The target was a type 1 fimbrial protein from an unclassified Acinetobacter.

Target sequence: MAQNIAFKGIHLSPISATDLDESDKTLLINKATGASVKHPVFIQISTPGGWNIVDLSAPWDTQARSIVYGTSNVARVGFRVSYFSKTGIVDAQDATARVNYTLHYN

Starting nanobody binder, numbered sequentially along the chain: QVQLVESGGGLVQAGGSLRLSCAASRSLDNIVLMGWYRQAPGKQRELVADIFMYGETDYADSVKGRFTIARDNAKNTAYLQMNSLKPEDTAVYYCNAVIDRRKPQHLWGQGTQVTVSS

Co-folded model of the target and the binder:
């Protein structure tokens, strides 16, 4: 019996271990040259409604899953990208982060 | 819990119009997607149209240019304007909502009959 291949979603992972905060794997380190040393912002990814914050160290089967939607010819996956401040203080700064993604099928 | 309340179906002549409504019961829920599926006798349920919480829309090829989906986030309501109806559009139309939770949660309406006479 032939298997049907269906797109199931996107797995997010760090490009390197140094892209993630040491203690909170939901936080991407701001790699911008102009990042604040004293009050760095972090970048955090969640499902589109904000309900599930993505643990970037989690494997596919336990990572928070974005919904897959669209018609027969197009599959769409949405994410929310947010700034996070550990200190509650935000200095003027540039913000840049990177993340790897992998498409998952049946 | 989010409940879906559907309205607007009925009998219409070919070339006519109908407007379906689907209202979700909660205004601040994480309803990321609303839309309609339809099922004609002897056929599989098919996606007709959906609309993402940020306004992006998608349509089945068979309804493009004739149907328009819209969403009023303040009322948690989606609308399907169906113009230039054809007998082939005859089906039960089901409202669907997807809620952003730990796993995506699908909710379905009970279905509304649309009948297009030739």
């Amino acid at each position: 019996m032939a298997q049907n291949i269906a797109f199931k979603g996107i797995h997010l992972s760090p490009i390197s271990a140094t892209d993630l905060d040491e203690s909170d794997k939901t936080l991407l380190i701001n790699k911008a040259t102009g990042a604040s040393v004293k009050h760095p912002v972090f970048i955090q990814i969640s499902t589109p409604g904000g309900w599930n914050i993505v643990d970037l160290s989690a494997p596919w089967d336990t990572q928070a899953r974005s919904i897959v939607y669209g018609t027969s010819n197009v599959a769409r996956v949405g994410f929310r990208v947010s700034y996070f401040s550990k200190t509650g203080i935000v200095d003027a700064q540039d913000a840049t982060a990177r993340v790897n993604y992998t498409l998952h099928y049946n | 819990q989010v409940q879906l309340v559907e309205s607007g179906g009925g009998l219409v002549q070919a070339g006519g119009s109908l407007r379906l409504s689907c209202a979700a019961s909660r205004s601040l829920d994480n309803i990321v997607l609303m839309g309609w599926y339809r099922q004609a006798p002897g056929k599989q349920r098919e996606l007709v149209a959906d609309i993402f919480m940020y306004g992006e829309t998608d349509y089945a090829d068979s309804v493009k240019g004739r149907f328009t989906i819209a969403r009023d986030n303040a009322k948690n309501t989606a609308y399907l304007q169906m113009n230039s109806l054809k007998p082939e559009d005859t089906a039960v139309y089901y409202c669907n909502a997807v809620i952003d939770r730990r796993k995506p949660q699908h909710l379905w309406g009970q279905g509304t009959q649309v009948t297009v006479s030739s």

Binding was never measured; all the structures and effects described here were computed predictions.

## Design 1: Tyr54Phe

As for Tyr54Phe, the binder was predicted to bind about as well as before. In the binder's CDR2 loop, Tyr54 had hydrogen-bonded to the target's Arg80 and the backbone of its Pro48. Phenylalanine, which keeps the ring but lacks the hydroxyl, made no consistent contact. The hydroxyl therefore seemed to add little, perhaps because polar groups at an interface must give up bonds to water. The starting sequence remained the working design.

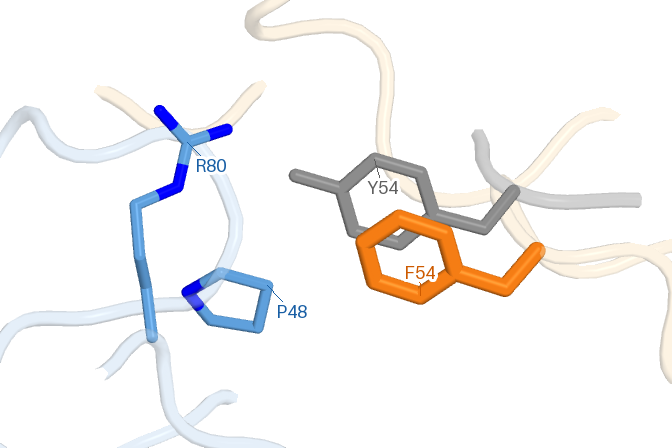
Tyr54Phe is shown with the old side chain in gray, the new one in orange and target Pro48 and Arg80 in blue. Here and below, any dashes link polar atoms that lie close in one sampled model; the text follows the consensus of the predictions, so the two can differ.

## Design 2: Lys103Glu and Gln105Leu

The variant with Lys103Glu and Gln105Leu kept its predicted affinity. Neither CDR3 position engaged the target consistently, before or after, which probably explained the tolerance of a reversed charge and a new hydrophobic group. Elsewhere, binder Asp50 gained a salt bridge to target Arg76 and binder Asp100 reached target Ile67, while binder Asp58 lost part of its contact with target Thr71. The pair was not kept.

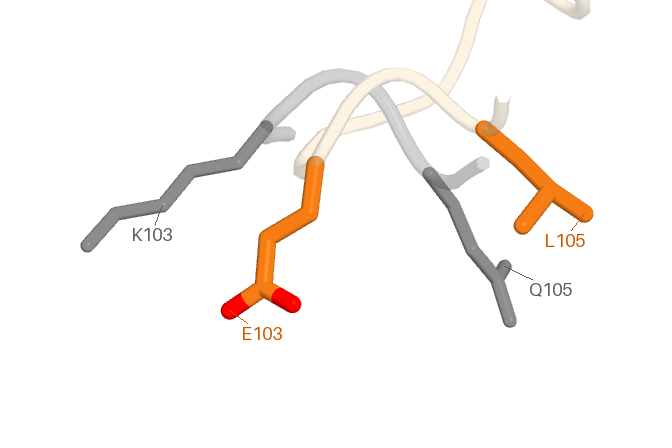
Lys103Glu and Gln105Leu are shown, with no target residue near enough to draw.

## Design 3: Val98Pro and Arg102Ile

With Val98Pro and Arg102Ile, the binder was predicted to hold the target more loosely. In CDR3, Val98 had made a hydrophobic contact with target Ile67, and Arg102 had only grazed target Trp51 and Asn52. The variant could not be placed reliably on the target, so its contacts were unknown. Proline restricts the backbone and removes its amide hydrogen, which may have distorted the loop, but the two effects could not be separated. Both replacements were dropped.

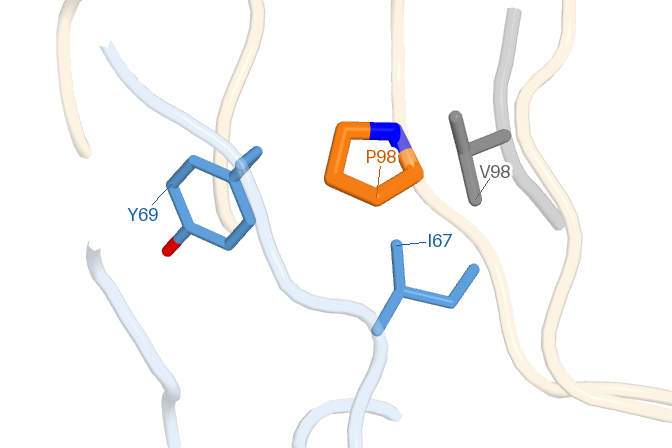
Val98Pro is shown beside target Ile67 and Tyr69.

## Design 4: Thr57Ala

What happened to predicted binding with Thr57Ala was that it stayed put. Thr57, in CDR2, had only brushed target Arg76, so trimming it to alanine plausibly removed little. The variant's position on the target was uncertain, however, making this weak evidence of tolerance. The working design retained threonine.

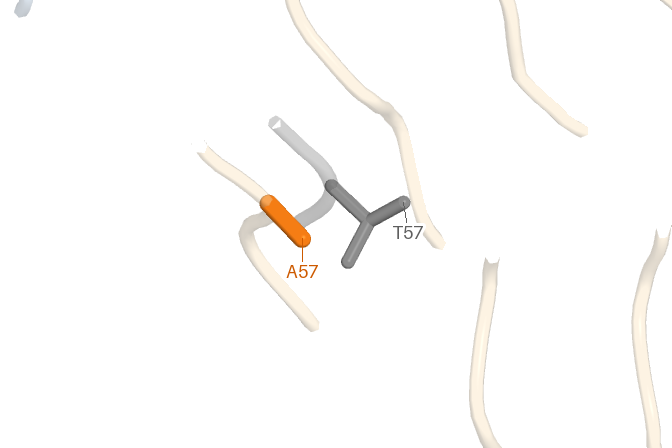
Thr57Ala is shown, with no target residue within drawing range.

## Design 5: Val98Glu and Asp100Pro

Val98Glu and Asp100Pro left the nanobody a weaker binder in the prediction. Its Val98 had rested against target Ile67, while its Asp100 had hydrogen-bonded to target Thr47 and the backbone of Gly49 and Gly50. No dependable arrangement emerged for the variant. Glutamate would put a charge beside a hydrophobic side chain, and proline would remove the carboxylate that met the target loop. Either could have caused the decline, and neither was kept.

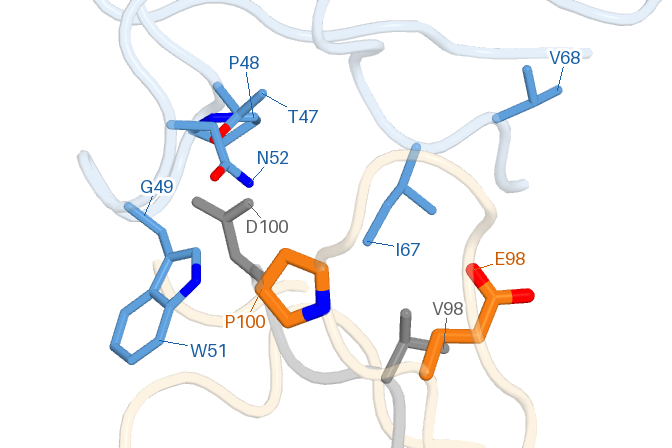
Asp100Pro and Val98Glu are shown with target residues including Thr47, Gly49 and Ile67.

## Design 6: Pro104Ala

As for Pro104Ala, predicted binding ended up much as before. The proline ring in CDR3 had leaned against target Ile67, which the smaller alanine only just reached. Meanwhile, binder Met53 gained a contact with target Gly49. The ring's contribution was apparently modest or offset by that adjustment. Pro104 stayed in the working design.

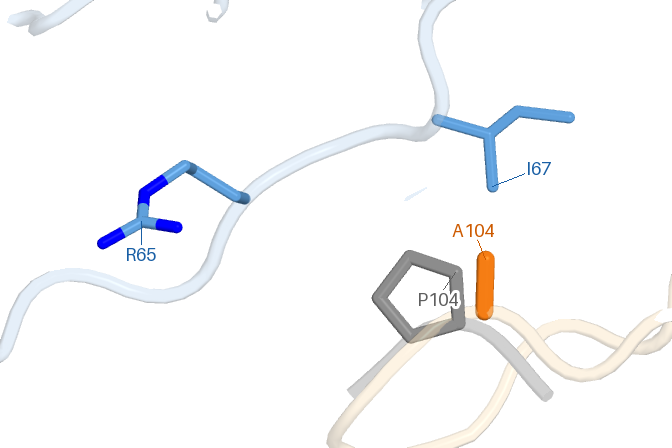
Pro104Ala is shown near target Arg65 and Ile67.

## Design 7: Arg102Ser

The Arg102Ser variant held on to its predicted affinity. The binder's arginine had skimmed target Trp51 and Asn52, and serine retained only a faint contact with Asn52. Binder Asp58 also lost a hydrogen bond to target Thr71. A long, positive side chain thus seemed unnecessary at 102, suggesting, without proving, that Val98Pro had been the costlier replacement in design 3. Serine was not adopted.

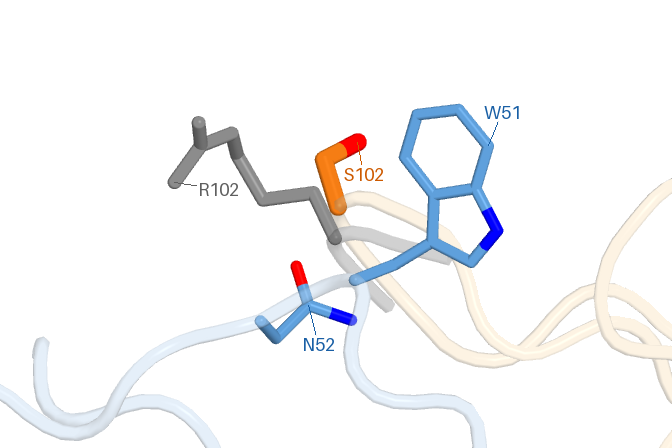
Arg102Ser is shown next to target Trp51 and Asn52.

## Design 8: Glu56Asp and Asp100Glu

With Glu56Asp and Asp100Glu, the binder was predicted to grip the target more tightly. Both replacements preserved charge while changing reach by one methylene group. In CDR2, Glu56 had formed a salt bridge with target Arg76, whereas the shorter Asp56 only grazed Arg76 and Tyr69. Binder Val32 also lost contact with target Pro48.

In CDR3, Glu100 kept the aspartate's hydrogen bonds to target Thr47, Gly49 and Gly50, added one to the backbone of Trp51, and settled against Pro48 and Trp51. Backbone amide groups in a loop can cradle a carboxylate, and the longer side chain appeared to fit this one more fully. That was a plausible source of the gain, although neither replacement was tried alone. The pair entered the working design.

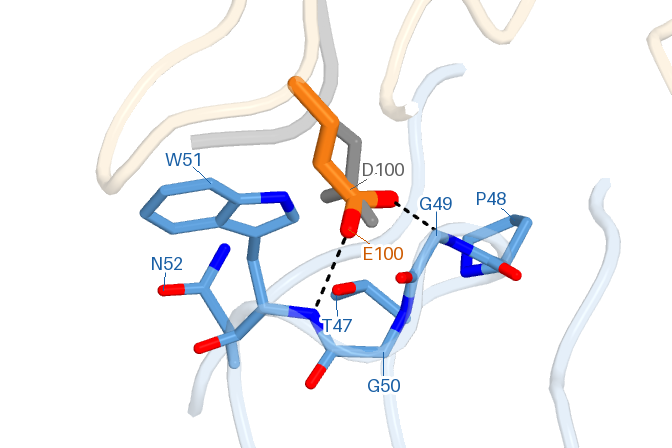
Asp100Glu is shown against the target loop from Thr47 to Asn52.

## Design 9: Asp50Thr

What Asp50Thr did to predicted binding was leave it about level. Asp50, in CDR2, had lain just within reach of target Tyr69 and Gly70, and threonine made no lasting contact. Binder Asp58 lost a hydrogen bond to target Thr71. Exchanging one short side chain for another apparently mattered little where neither engaged the target well. The working design was unchanged.

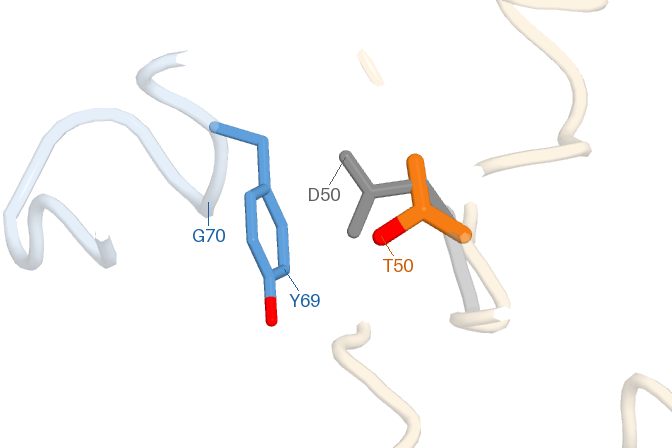
Asp50Thr is shown near target Tyr69 and Gly70.

## Design 10: Glu100Thr

Glu100Thr left the nanobody a far weaker binder in the prediction. Its Glu100 had been hydrogen-bonded along the target loop from Thr47 to Trp51, and with threonine no trustworthy complex was obtained. Short, branched and neutral, threonine probably could not reproduce the carboxylate's bonds. This single replacement gave direct evidence that position 100 mattered, and glutamate stayed.

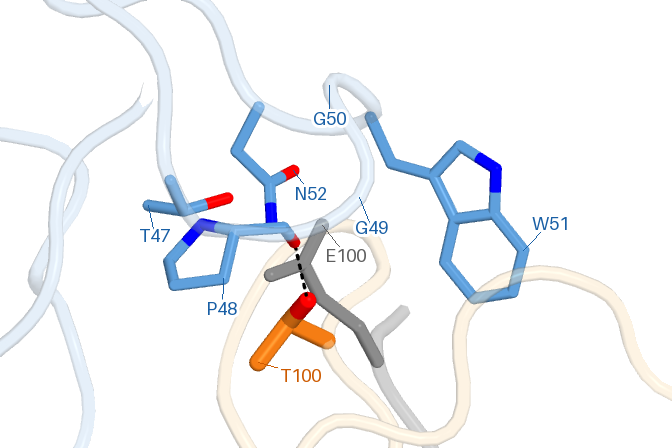
Glu100Thr is shown beside target residues Thr47 through Asn52.

## Design 11: Tyr54Asn

As for Tyr54Asn, the binder was predicted to bind less well. Asparagine lost the tyrosine's hydrogen bonds to target Pro48 and Arg80 and found no regular partner. Binder Leu33 lost contact with target Ile67, and binder Asp58 lost its hydrogen bonding to target Thr71. New contacts from binder Val32, Asp50 and Arg102 to target Pro48, Arg76 and Asn52, respectively, evidently did not compensate.

Phenylalanine had given up the same bonds at 54 without a predicted penalty, so the ring's bulk or shape seemed to matter, although its direct contacts did not show why. Tyr54 was retained.

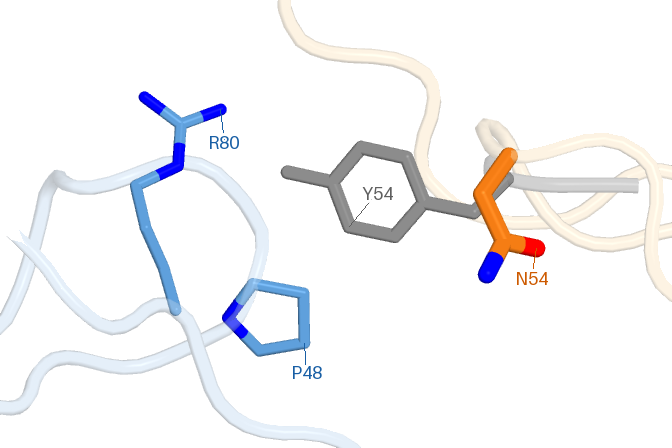
Tyr54Asn is shown with target Pro48 and Arg80.

## Design 12: Asp58Glu and Glu100Met

The variant with Asp58Glu and Glu100Met lost predicted affinity. In CDR2, Asp58 had lain against target Gly70, hydrogen-bonded to Thr71 and formed a salt bridge with Arg76. In CDR3, Glu100 had engaged the target's Thr47 to Trp51 loop. The variant's placement was too uncertain to read new contacts. Methionine offers length without a carboxylate, so a loss fitted the earlier results at 100, but the longer side chain at 58 might also have contributed. Neither was carried forward.

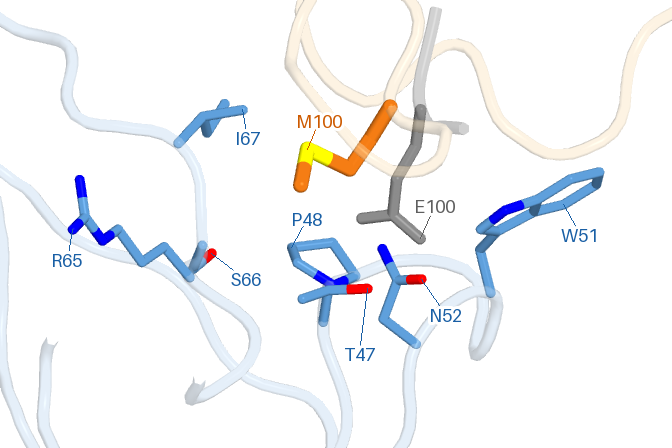
Glu100Met is shown with target residues including Thr47, Pro48, Trp51 and Ile67.

## Design 13: Asp58Pro

With Asp58Pro, the binder was predicted to bind more tightly. The aspartate's hydrogen bonds to target Thr71 and salt bridge with Arg76 disappeared, and the proline ring instead nestled against Tyr69, Gly70 and Arg76. Binder Leu47, in the framework, gained contact with target Gly70, and binder Asp50 formed a hydrogen bond to that glycine's backbone.

A compact, nonpolar ring may have let the surfaces fit more closely while avoiding the cost of stripping water from a charge. Pro58 joined the working design.

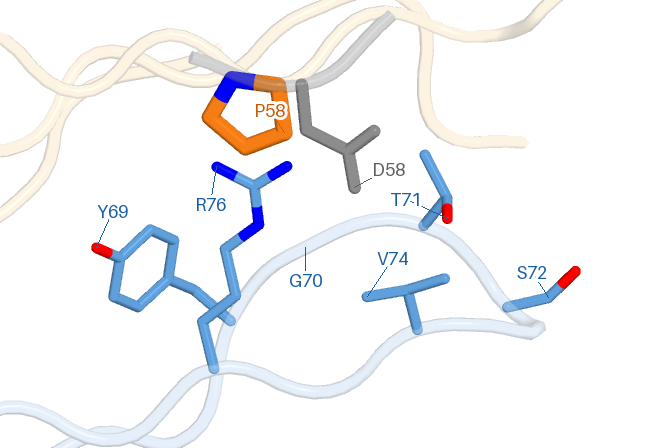
Asp58Pro is shown with target residues including Tyr69, Gly70, Thr71 and Arg76.

## Design 14: Leu33Phe

What happened to predicted binding with Leu33Phe was that it fell sharply. Leu33, in CDR1, had sat against target Tyr69, and the phenylalanine variant had no reliable placement. An aromatic pairing can be favorable, but it needs room, and the larger, rigid ring probably crowded this spot. Leucine was kept.

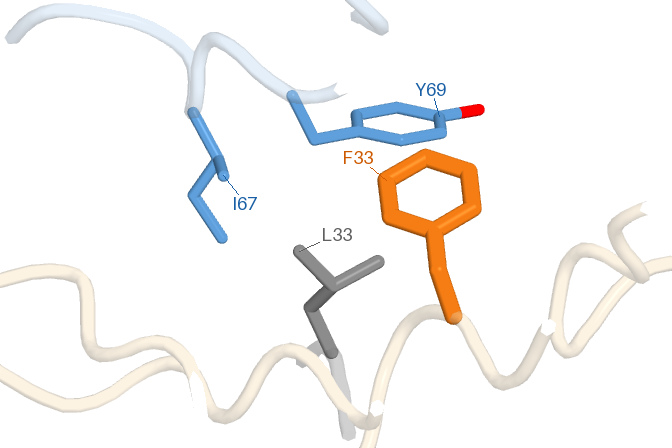
Leu33Phe is shown beside target Ile67 and Tyr69.

## Design 15: Asp50Gln

Asp50Gln left the nanobody a stronger binder in the prediction. Glutamine preserved the aspartate's hydrogen bond to the backbone of target Gly70 and added contact with Tyr69. Its neutral amide can both donate and accept hydrogen bonds, and its extra length probably supplied reach that aspartate and threonine lacked, although threonine had been tried before Pro58 was present. Gln50 became part of the working design.

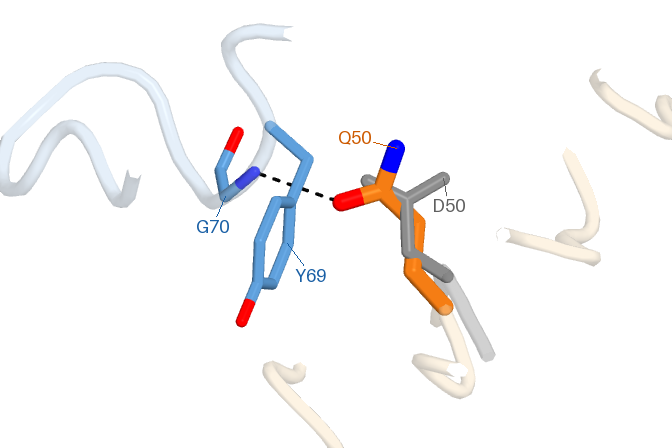
Asp50Gln is shown against target Tyr69 and Gly70.

## Design 16: Tyr54Asp

As for Tyr54Asp, predicted binding ended up much worse. The binder's tyrosine had rested on target Pro48 and hydrogen-bonded to its backbone and to Arg80. With aspartate, the complex could not be modelled with confidence. A negative charge near arginine might look attractive, but aspartate was probably too short to stand in for tyrosine. Like asparagine, it lacked the ring shared by the tolerated residues. The replacement was discarded.

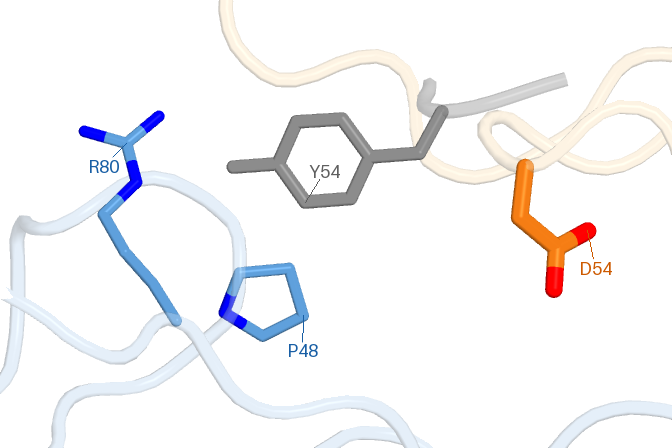
Tyr54Asp is shown near target Pro48 and Arg80.

## The resulting binder and its target

The best overall was design 15, carrying Asp50Gln, Glu56Asp, Asp58Pro and Asp100Glu. Its predicted binding was far better than at the start, and its interface was modelled with confidence.

Final sequence: QVQLVESGGGLVQAGGSLRLSCAASRSLDNIVLMGWYRQAPGKQRELVAQIFMYGDTPYADSVKGRFTIARDNAKNTAYLQMNSLKPEDTAVYYCNAVIERRKPQHLWGQGTQVTVSS

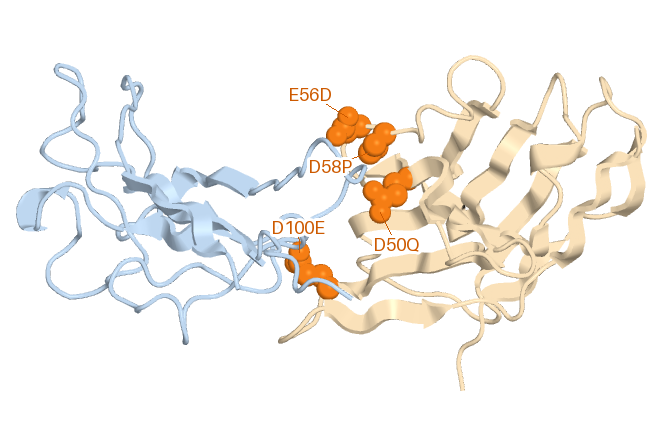
The whole final complex is shown with the target in pale blue, the binder in pale orange and the changed side chains as orange spheres.

At the target's Thr47 to Asn52 loop, the predictions favored a carboxylate at binder position 100, with glutamate making the fullest contact and the backbone of binder Arg101 bonding to Asn52 alongside it. They also favored an aromatic residue at binder 54, near target Pro48 and Arg80, where the hydroxyl appeared optional. Binder Phe52 and Met53 helped cover Pro48, though neither was varied.

Along target Ile67 to Thr71, the predictions favored closely fitting, uncharged side chains: leucine at binder 33, glutamine at 50, proline at 58 and, less certainly, valine at 98. Binder Asp56 ended up hydrogen-bonded to target Tyr69 and salt-bridged to Arg76, but its own contribution was never isolated. Binder positions 102 to 105 tolerated change without improving predicted binding.

The predictions argued against removing the carboxylate at 100, putting a small polar residue at 54 or enlarging Leu33 to phenylalanine. Proline and glutamate at 98 also looked best avoided, although each was seen only alongside another replacement.